Mutations in a Binder for an Actinomycete DNA-Binding Protein: Worked Problems

The target is a DNA-binding protein from Actinomycetes, and the sequence shown may be only one domain of it. The binder is a minibinder, a small helical protein of 92 residues.

Target sequence: MPEAEGGPELLSLSEVARRVVAEGIETRMSHQRVSQLSREDPAFPPVVLVGRSKVVDWRLAGPYFKARVKRQGQRTDIKPDEREPNEA

Starting binder sequence: SLKELDREIRSILRIIARIAIERAKSEKELLDIIENLAEPFVKEKARENGISEAEAWLRFFDHVELKWKEIYRRMKAYRRARGEPVEEEEAQ

Folding the sequences together gives this model.
């Protein structure tokens, strides 16, 4: 059955910034950066106004930010080595 | 201590913001410059305080958030005094 019982997880844009960092997607992310992306990137997930707060479903935002990291990670210093680190 | 870290963040942000205010042409660029100037400080303080870089950045951005309206207003005022446009953004 494909219906996930978690349902949407609505986060404010500030909470999105914190979650991106907490889940290790990026080392840094600010509310101001998330807000700018929500206005400028057509691929940003749908944003809903709840009162005066903008919220987005983390089930959509998480993959969005992960995909952005991969595109930004086209840096020339990307290491081909995918070995898991051993905890020394 | 993390209390000392917060004091140091307030001090360095004052300096960084002044520089960024004079260089930025948009709200996005303002944040970009602040992040770039802060990076060596944040990395050093993460190491000195035994916290992750992610945690150090979160603390830094908490301070930026508290001051953001003021910093952005100052950037707009600086550019306006010089007759230079700012990225259009409806304040209301």
């Amino acid at each position: 059955m494909p219906e996930a019982e978690g349902g949407p997880e609505l986060l404010s844009l500030s909470e999105v910034a914190r979650r991106v960092v907490a889940e290790g997607i990026e080392t840094r992310m600010s509310h101001q950066r998330v807000s700018q992306l929500s206005r400028e990137d057509p691929a940003f997930p749908p944003v809903v106004l709840v009162g005066r707060s903008k919220v987005v479903d983390w089930r959509l935002a998480g993959p969005y930010f992960k995909a952005r990291v991969k595109r930004q990670g086209q840096r020339t210093d990307i290491k081909p080595d995918e070995r898991e680190p051993n905890e020394a | 201590s993390l209390k000392e870290l917060d004091r140091e963040i307030r001090s360095i942000l004052r300096i960084i913001a002044r520089i960024a205010i004079e260089r930025a042409k948009s709200e996005k660029e303002l944040l970009d410059i602040i992040e770039n100037l802060a990076e060596p400080f944040v990395k050093e303080k993460a190491r000195e305080n035994g916290i992750s870089e992610a945690e150090a950045w979160l603390r830094f951005f908490d301070h930026v958030e508290l001051k953001w309206k003021e910093i952005y207003r100052r950037m707009k005022a600086y550019r306006r005094a010089r007759g230079e446009p700012v990225e259009e953004e409806e304040a209301q």

The site is a patch of the target built from helices and a loop. The helices supply Arg18, Val21, His31, Gln32, Arg33, Gln36, Arg39 and Glu40, and the loop supplies Thr27, Arg28, Met29 and Ser30. Several arginines make the patch rich in positive charge, with polar side chains between them. The structures and the outcomes below are all computed, not measured, so experiments could disagree with them.

Each trial changes the parent sequence, meaning the best design so far. A mutation is carried forward only if the predicted result improves on that parent.

1. Problem: True or false: p.Lys67Ala, in helix 3 of the binder, makes it a weaker binder of the target.

Solution: False; it is predicted to become a stronger binder, by a plain margin. The starting design has no reliably modelled placement on the target, so what Lys67 does there cannot be said. In the new model, Ala67 makes no lasting contact with the target. The mutation swaps a long, positively charged side chain for a small neutral one, but the contacts do not explain the gain. Ala67 is carried forward into the parent sequence.

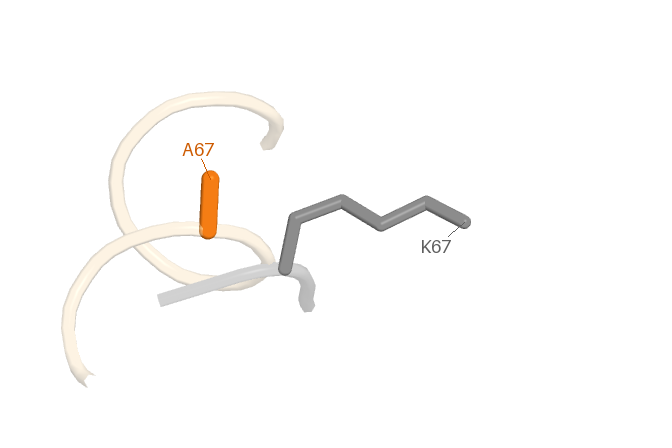
Close-up of p.Lys67Ala, with the old side chain in gray, the new one in orange and target residues in blue, though none is close enough to be drawn. Only one of the repeated predictions is pictured each time, with dashes for its possible hydrogen bonds; only those that persist from model to model count as bonds in the text.

2. Problem: What is the binding outcome of p.Asp32Glu, in helix 2 of the binder?

Solution: A large reduction, according to the prediction. In the parent sequence, binder Asp32 forms a salt bridge with the target's Arg33. With Glu32, the model no longer settles on a dependable arrangement of the two proteins. Glutamate keeps the negative charge but is longer, so a likely reading is that length matters here as well as charge. The parent keeps Asp32.

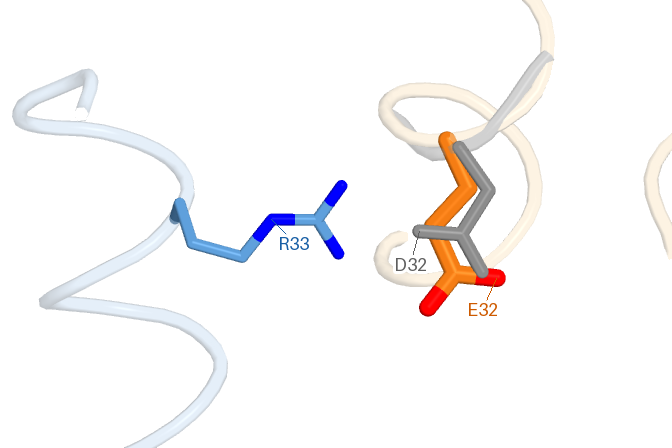
Close-up of p.Asp32Glu, laid onto the earlier design's pose, with target Arg33.

3. Problem: I'm worried p.Leu58Tyr, in helix 3 of the binder, might wreck binding. Should I be?

Solution: Yes, binding is predicted to worsen, though the drop is plain rather than drastic. Leu58 sits at the edge of the interface, making only light contact with the target's Arg18. Once tyrosine replaces it, the pose becomes uncertain. Tyrosine is bulkier and brings a polar hydroxyl group, and perhaps this spot has little room for the extra size. Leu58 stays in the parent.

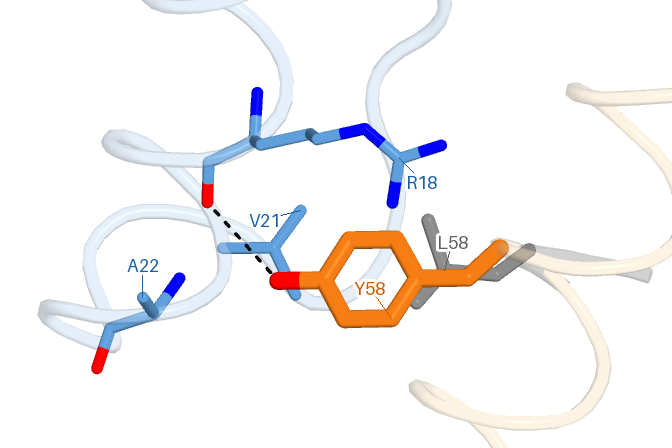
Close-up of p.Leu58Tyr, with target Arg18, Val21 and Ala22.

4. Problem: Is complex formation with the target favoured or disfavoured by p.Ala54Val + p.Val64Lys, both in helix 3 of the binder?

Solution: Disfavoured, and strongly so in the prediction. In the parent, Ala54 lies lightly against the target's Val21 and Thr27, while Val64 grazes Gln32. Neither new side chain has a trustworthy modelled position. One mutation adds bulk and the other adds a positive charge near an arginine-rich patch, and either might do harm. Because they are made together, the loss cannot be assigned to one of them. Neither is kept.

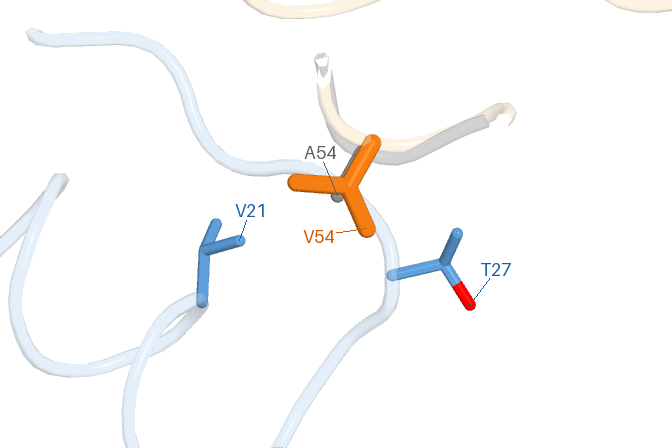
Close-up of p.Ala54Val, laid onto the earlier design's pose, with target Val21 and Thr27.

5. Problem: Evaluate p.Glu39Ser, in helix 2 of the binder: better binder, worse binder, or equivalent?

Solution: Worse binder, by a large predicted margin. Glu39 in the parent forms a salt bridge with the target's Arg28. Serine is shorter and uncharged, so it cannot replace that attraction, and the complex loses its well-defined modelled pose. The lost charge pairing probably contributes to the decline. The parent sequence retains Glu39.

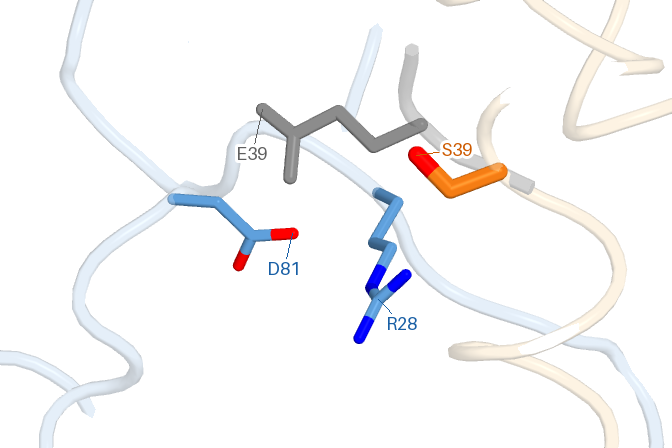
Close-up of p.Glu39Ser, with target Arg28 and Asp81.

6. Problem: True or false: p.Glu65Leu, in helix 3 of the binder, makes it a weaker binder of the target.

Solution: True; it is predicted to become much weaker. The parent's Glu65 makes only slight contact with the target's His31 and Gln32, yet replacing it leaves the model without a convincing pose. Leucine is nonpolar, so it offers neither charge nor hydrogen bonding to these two polar neighbours. That mismatch may be part of the reason, although such light contacts would not by themselves suggest so large a loss. Glu65 remains.

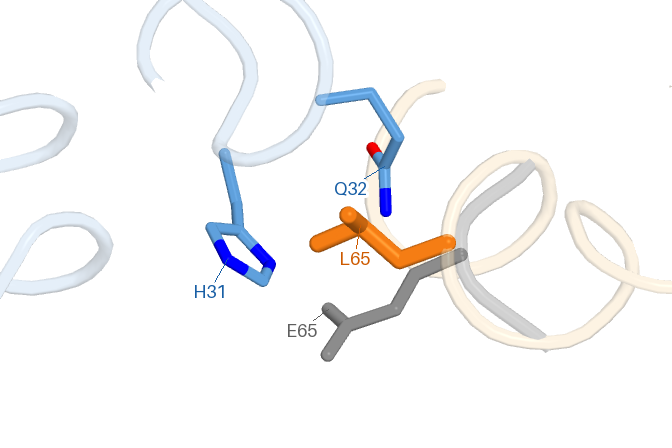
Close-up of p.Glu65Leu, laid onto the earlier design's pose, with target His31 and Gln32.

7. Problem: What is the binding outcome of p.Glu35Lys, in helix 2 of the binder?

Solution: A reduction, and a large one in the prediction. In the parent, Glu35 forms salt bridges with two target residues, Arg28 and Arg33. Lysine reverses the charge, putting a positive group where two positive arginines are waiting. Repulsion in place of attraction is the likely explanation, and no clear pose survives the change. The parent is unchanged.

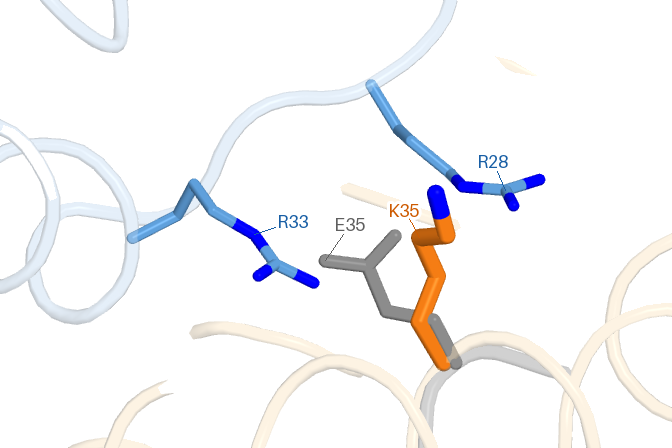
Close-up of p.Glu35Lys, laid onto the earlier design's pose, with target Arg28 and Arg33.

8. Problem: I'm worried p.Leu31Ile, in helix 2 of the binder, might wreck binding. Should I be?

Solution: No, it is expected to enhance binding, and by a large margin. Leu31 nestles against the target's Gln32, Arg33 and Gln36, and Ile31 rests against the same three residues. The two side chains are equally greasy and differ only in where they branch, so a slightly better fit is possible but not shown by the contacts. Elsewhere, binder Glu65 now forms a hydrogen bond to the target's Gln32. Ile31 joins the parent sequence.

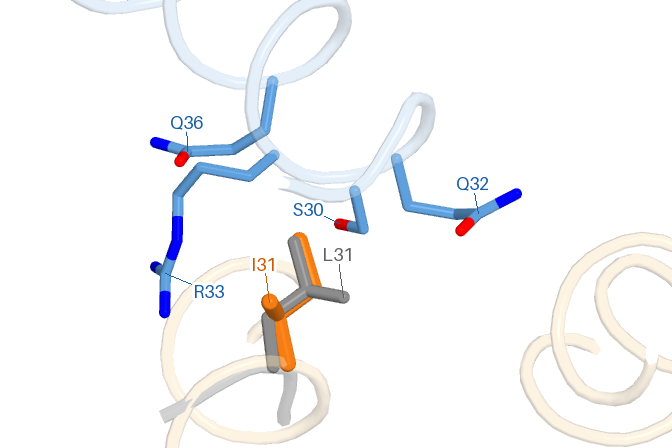
Close-up of p.Leu31Ile, with target Ser30, Gln32, Arg33 and Gln36.

9. Problem: Is complex formation with the target favoured or disfavoured by p.Lys28Ser + p.Ile31Gln, both in helix 2 of the binder?

Solution: Disfavoured, with a large predicted loss. In the parent, Lys28 lies along the target's Gln36 but also sits near Arg33, which has the same charge. Ile31 is in contact with Gln32, Arg33 and Gln36. The double mutant has no pose to rely on. Serine removes a like-charge clash but also shortens the side chain, while glutamine replaces a nonpolar surface with a polar one. The pair cannot be untangled from this trial alone. Lys28 and Ile31 both stay.

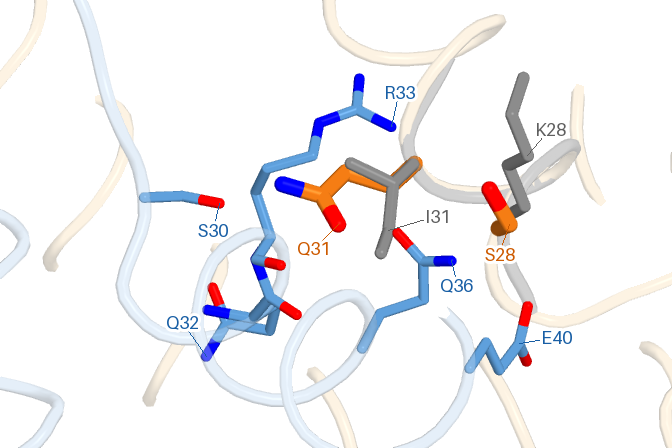
Close-up of p.Lys28Ser + p.Ile31Gln, laid onto the earlier design's pose, with target Ser30, Gln32, Arg33, Gln36 and Glu40.

10. Problem: Evaluate p.Leu58Met, in helix 3 of the binder: better binder, worse binder, or equivalent?

Solution: Equivalent, as far as the prediction can tell. Leu58 touches the target's Arg18 only lightly, and Met58 does the same. Both side chains are nonpolar and similar in size, which probably explains why so little changes. Tyrosine, the larger residue tried here earlier, was predicted to do worse. With no gain to carry forward, the parent keeps Leu58.

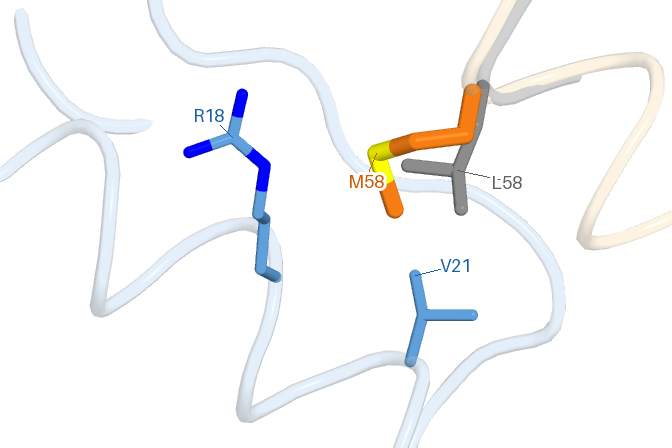
Close-up of p.Leu58Met, with target Arg18 and Val21.

11. Problem: True or false: p.Glu35Trp + p.Glu65Met, in helices 2 and 3 of the binder, makes it a weaker binder of the target.

Solution: True; much weaker binding is predicted. The parent's Glu35 forms salt bridges with the target's Arg28 and Arg33, and its Glu65 hydrogen-bonds to His31 and Gln32. Both mutations remove a negative charge, which may cost the binder those interactions, and the modelled complex becomes unreliable. How the damage divides between the two positions is unknown. Both glutamates are retained.

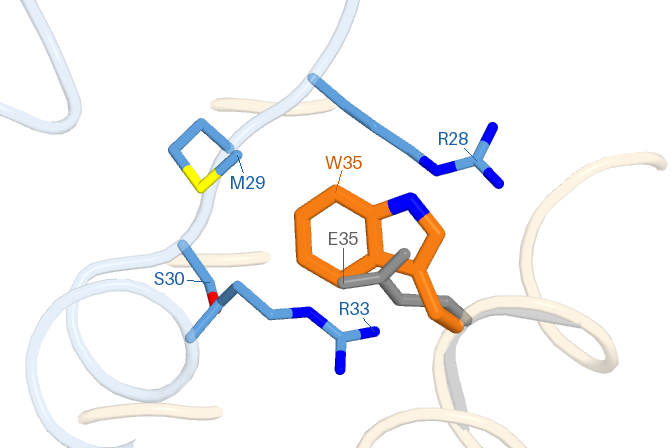
Close-up of p.Glu35Trp, laid onto the earlier design's pose, with target Arg28, Met29, Ser30 and Arg33.

12. Problem: What is the binding outcome of p.Glu65Ile, in helix 3 of the binder?

Solution: A large predicted reduction. This time the change at position 65 is made alone. Glu65 hydrogen-bonds to the target's His31 and Gln32, and isoleucine has no polar group in its side chain with which to do so. Losing those bonds is a reasonable explanation, and it also fits the poor result with leucine. No firm pose is found, and Glu65 stays.

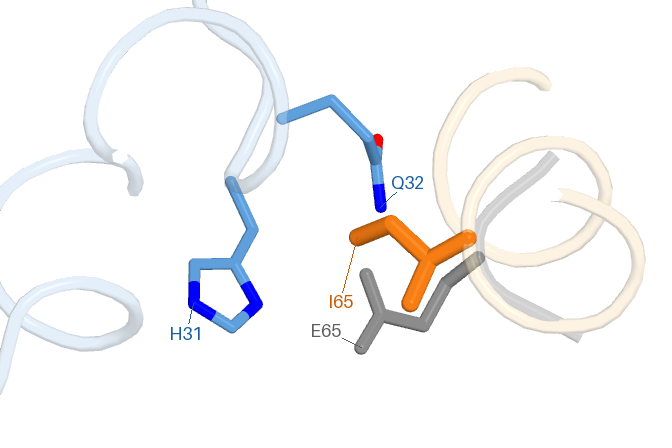
Close-up of p.Glu65Ile, laid onto the earlier design's pose, with target His31 and Gln32.

13. Problem: I'm worried p.Asp32Ser, in helix 2 of the binder, might wreck binding. Should I be?

Solution: Yes, binding is predicted to worsen severely. Asp32 forms a salt bridge with the target's Arg33. Serine is small and polar but has no charge, so it cannot keep that bridge, and the placement of the binder becomes doubtful. Polarity alone does not seem to be enough here. The parent still carries Asp32.

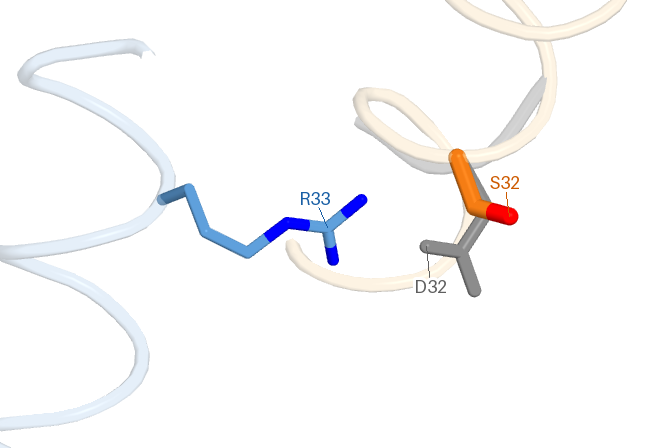
Close-up of p.Asp32Ser, laid onto the earlier design's pose, with target Arg33.

14. Problem: Is complex formation with the target favoured or disfavoured by p.Asp32Leu, in helix 2 of the binder?

Solution: Disfavoured, again by a large predicted margin. The same salt bridge between binder Asp32 and target Arg33 is at stake. Leucine is uncharged and nonpolar, so it offers arginine no opposite charge, which probably accounts for at least part of the loss. The model gives no secure pose for this variant, and Asp32 is kept.

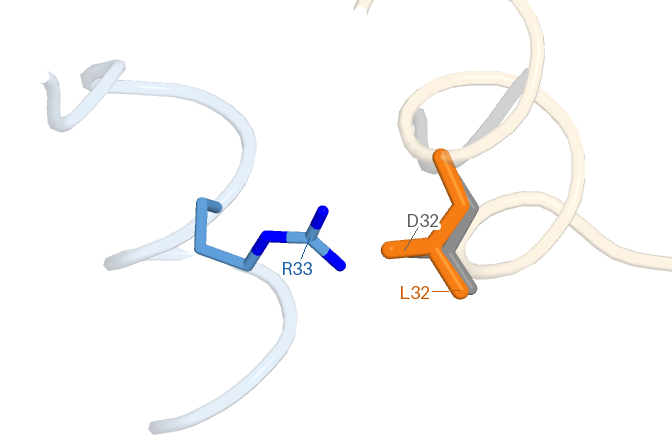
Close-up of p.Asp32Leu, laid onto the earlier design's pose, with target Arg33.

15. Problem: Evaluate p.Glu35His, in helix 2 of the binder: better binder, worse binder, or equivalent?

Solution: Worse binder, with a large drop predicted. Glu35 bridges to the target's Arg28 and Arg33. Histidine is polar but carries no negative charge, and it can even become positive, so it is a poor partner for two arginines. That is the likely reason the modelled interface loses its definition. Glu35 remains in the parent.

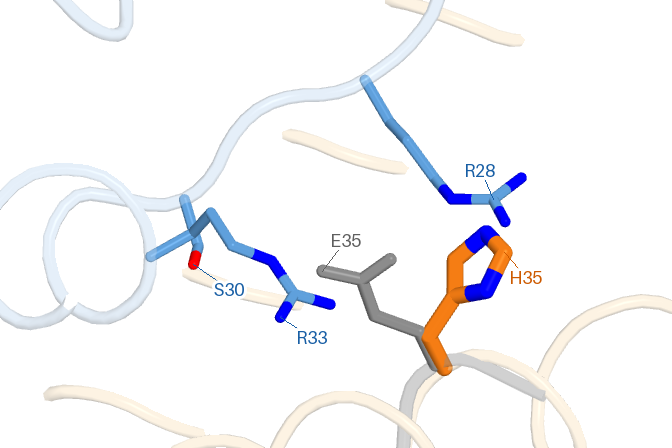
Close-up of p.Glu35His, laid onto the earlier design's pose, with target Arg28, Ser30 and Arg33.

16. Problem: True or false: p.Ile33Leu + p.Val86Pro, in helix 2 and a loop of the binder, makes it a weaker binder of the target.

Solution: False; it is predicted to become a stronger binder, by a plain margin. Neither position has a lasting contact with the target, before or after the change. The contacts therefore leave the gain unexplained, and the two mutations cannot be credited separately. Both are carried forward.

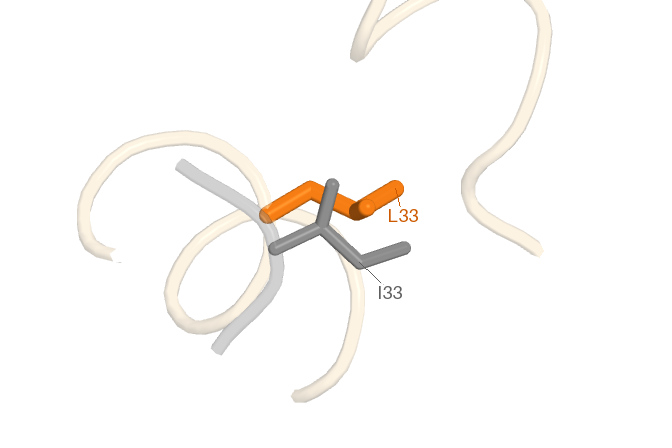
Close-up of p.Ile33Leu, with no target residue close enough to be drawn.

The best design overall is this last one, which carries p.Lys67Ala, p.Leu31Ile, p.Ile33Leu and p.Val86Pro. It is predicted to be far better than the starting design, and its modelled interface is confident.

Final binder sequence: SLKELDREIRSILRIIARIAIERAKSEKELIDLIENLAEPFVKEKARENGISEAEAWLRFFDHVELAWKEIYRRMKAYRRARGEPPEEEEAQ

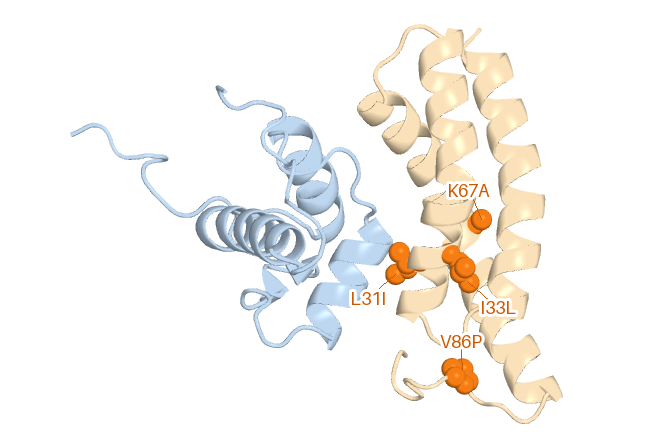
The whole final complex, with the target in pale blue, the binder in pale orange and the side chains that differ from the start as orange spheres.

What does this target want from a binder? Above all, the predictions favor negative charge facing its arginines. In helix 2 of the final binder, Glu27 pairs with target Arg39, Asp32 with Arg33, Glu35 with both Arg28 and Arg33, and Glu39 with Arg28. Position 32 appears to need aspartate in particular, since glutamate, serine and leucine all fare much worse. Position 35 favors glutamate over lysine or histidine, and position 39 favors glutamate over serine, the only alternative tried there.

Position 65 calls for a polar side chain that can hydrogen-bond to His31 and Gln32. Glutamate does this, while leucine and isoleucine are each predicted to be much worse. Position 31 suits a nonpolar side chain, with isoleucine favored over leucine; glutamine was tried only alongside a second mutation, so its own effect is uncertain. At position 58, leucine and methionine look interchangeable, and tyrosine looks worse.

Trp57, Phe61 and Trp68 in helix 3 add aromatic surface against Arg28, Met29, Ser30 and Gln32. They were never varied, so their importance is inferred from contacts alone. The same is true of Glu27, which also sits close to the target's like-charged Glu40.

The predictions advise against removing or reversing the negative charges that face Arg28 and Arg33, and against nonpolar side chains at position 65. They also show that improvements can come from positions that do not touch the target, for reasons the contacts do not reveal.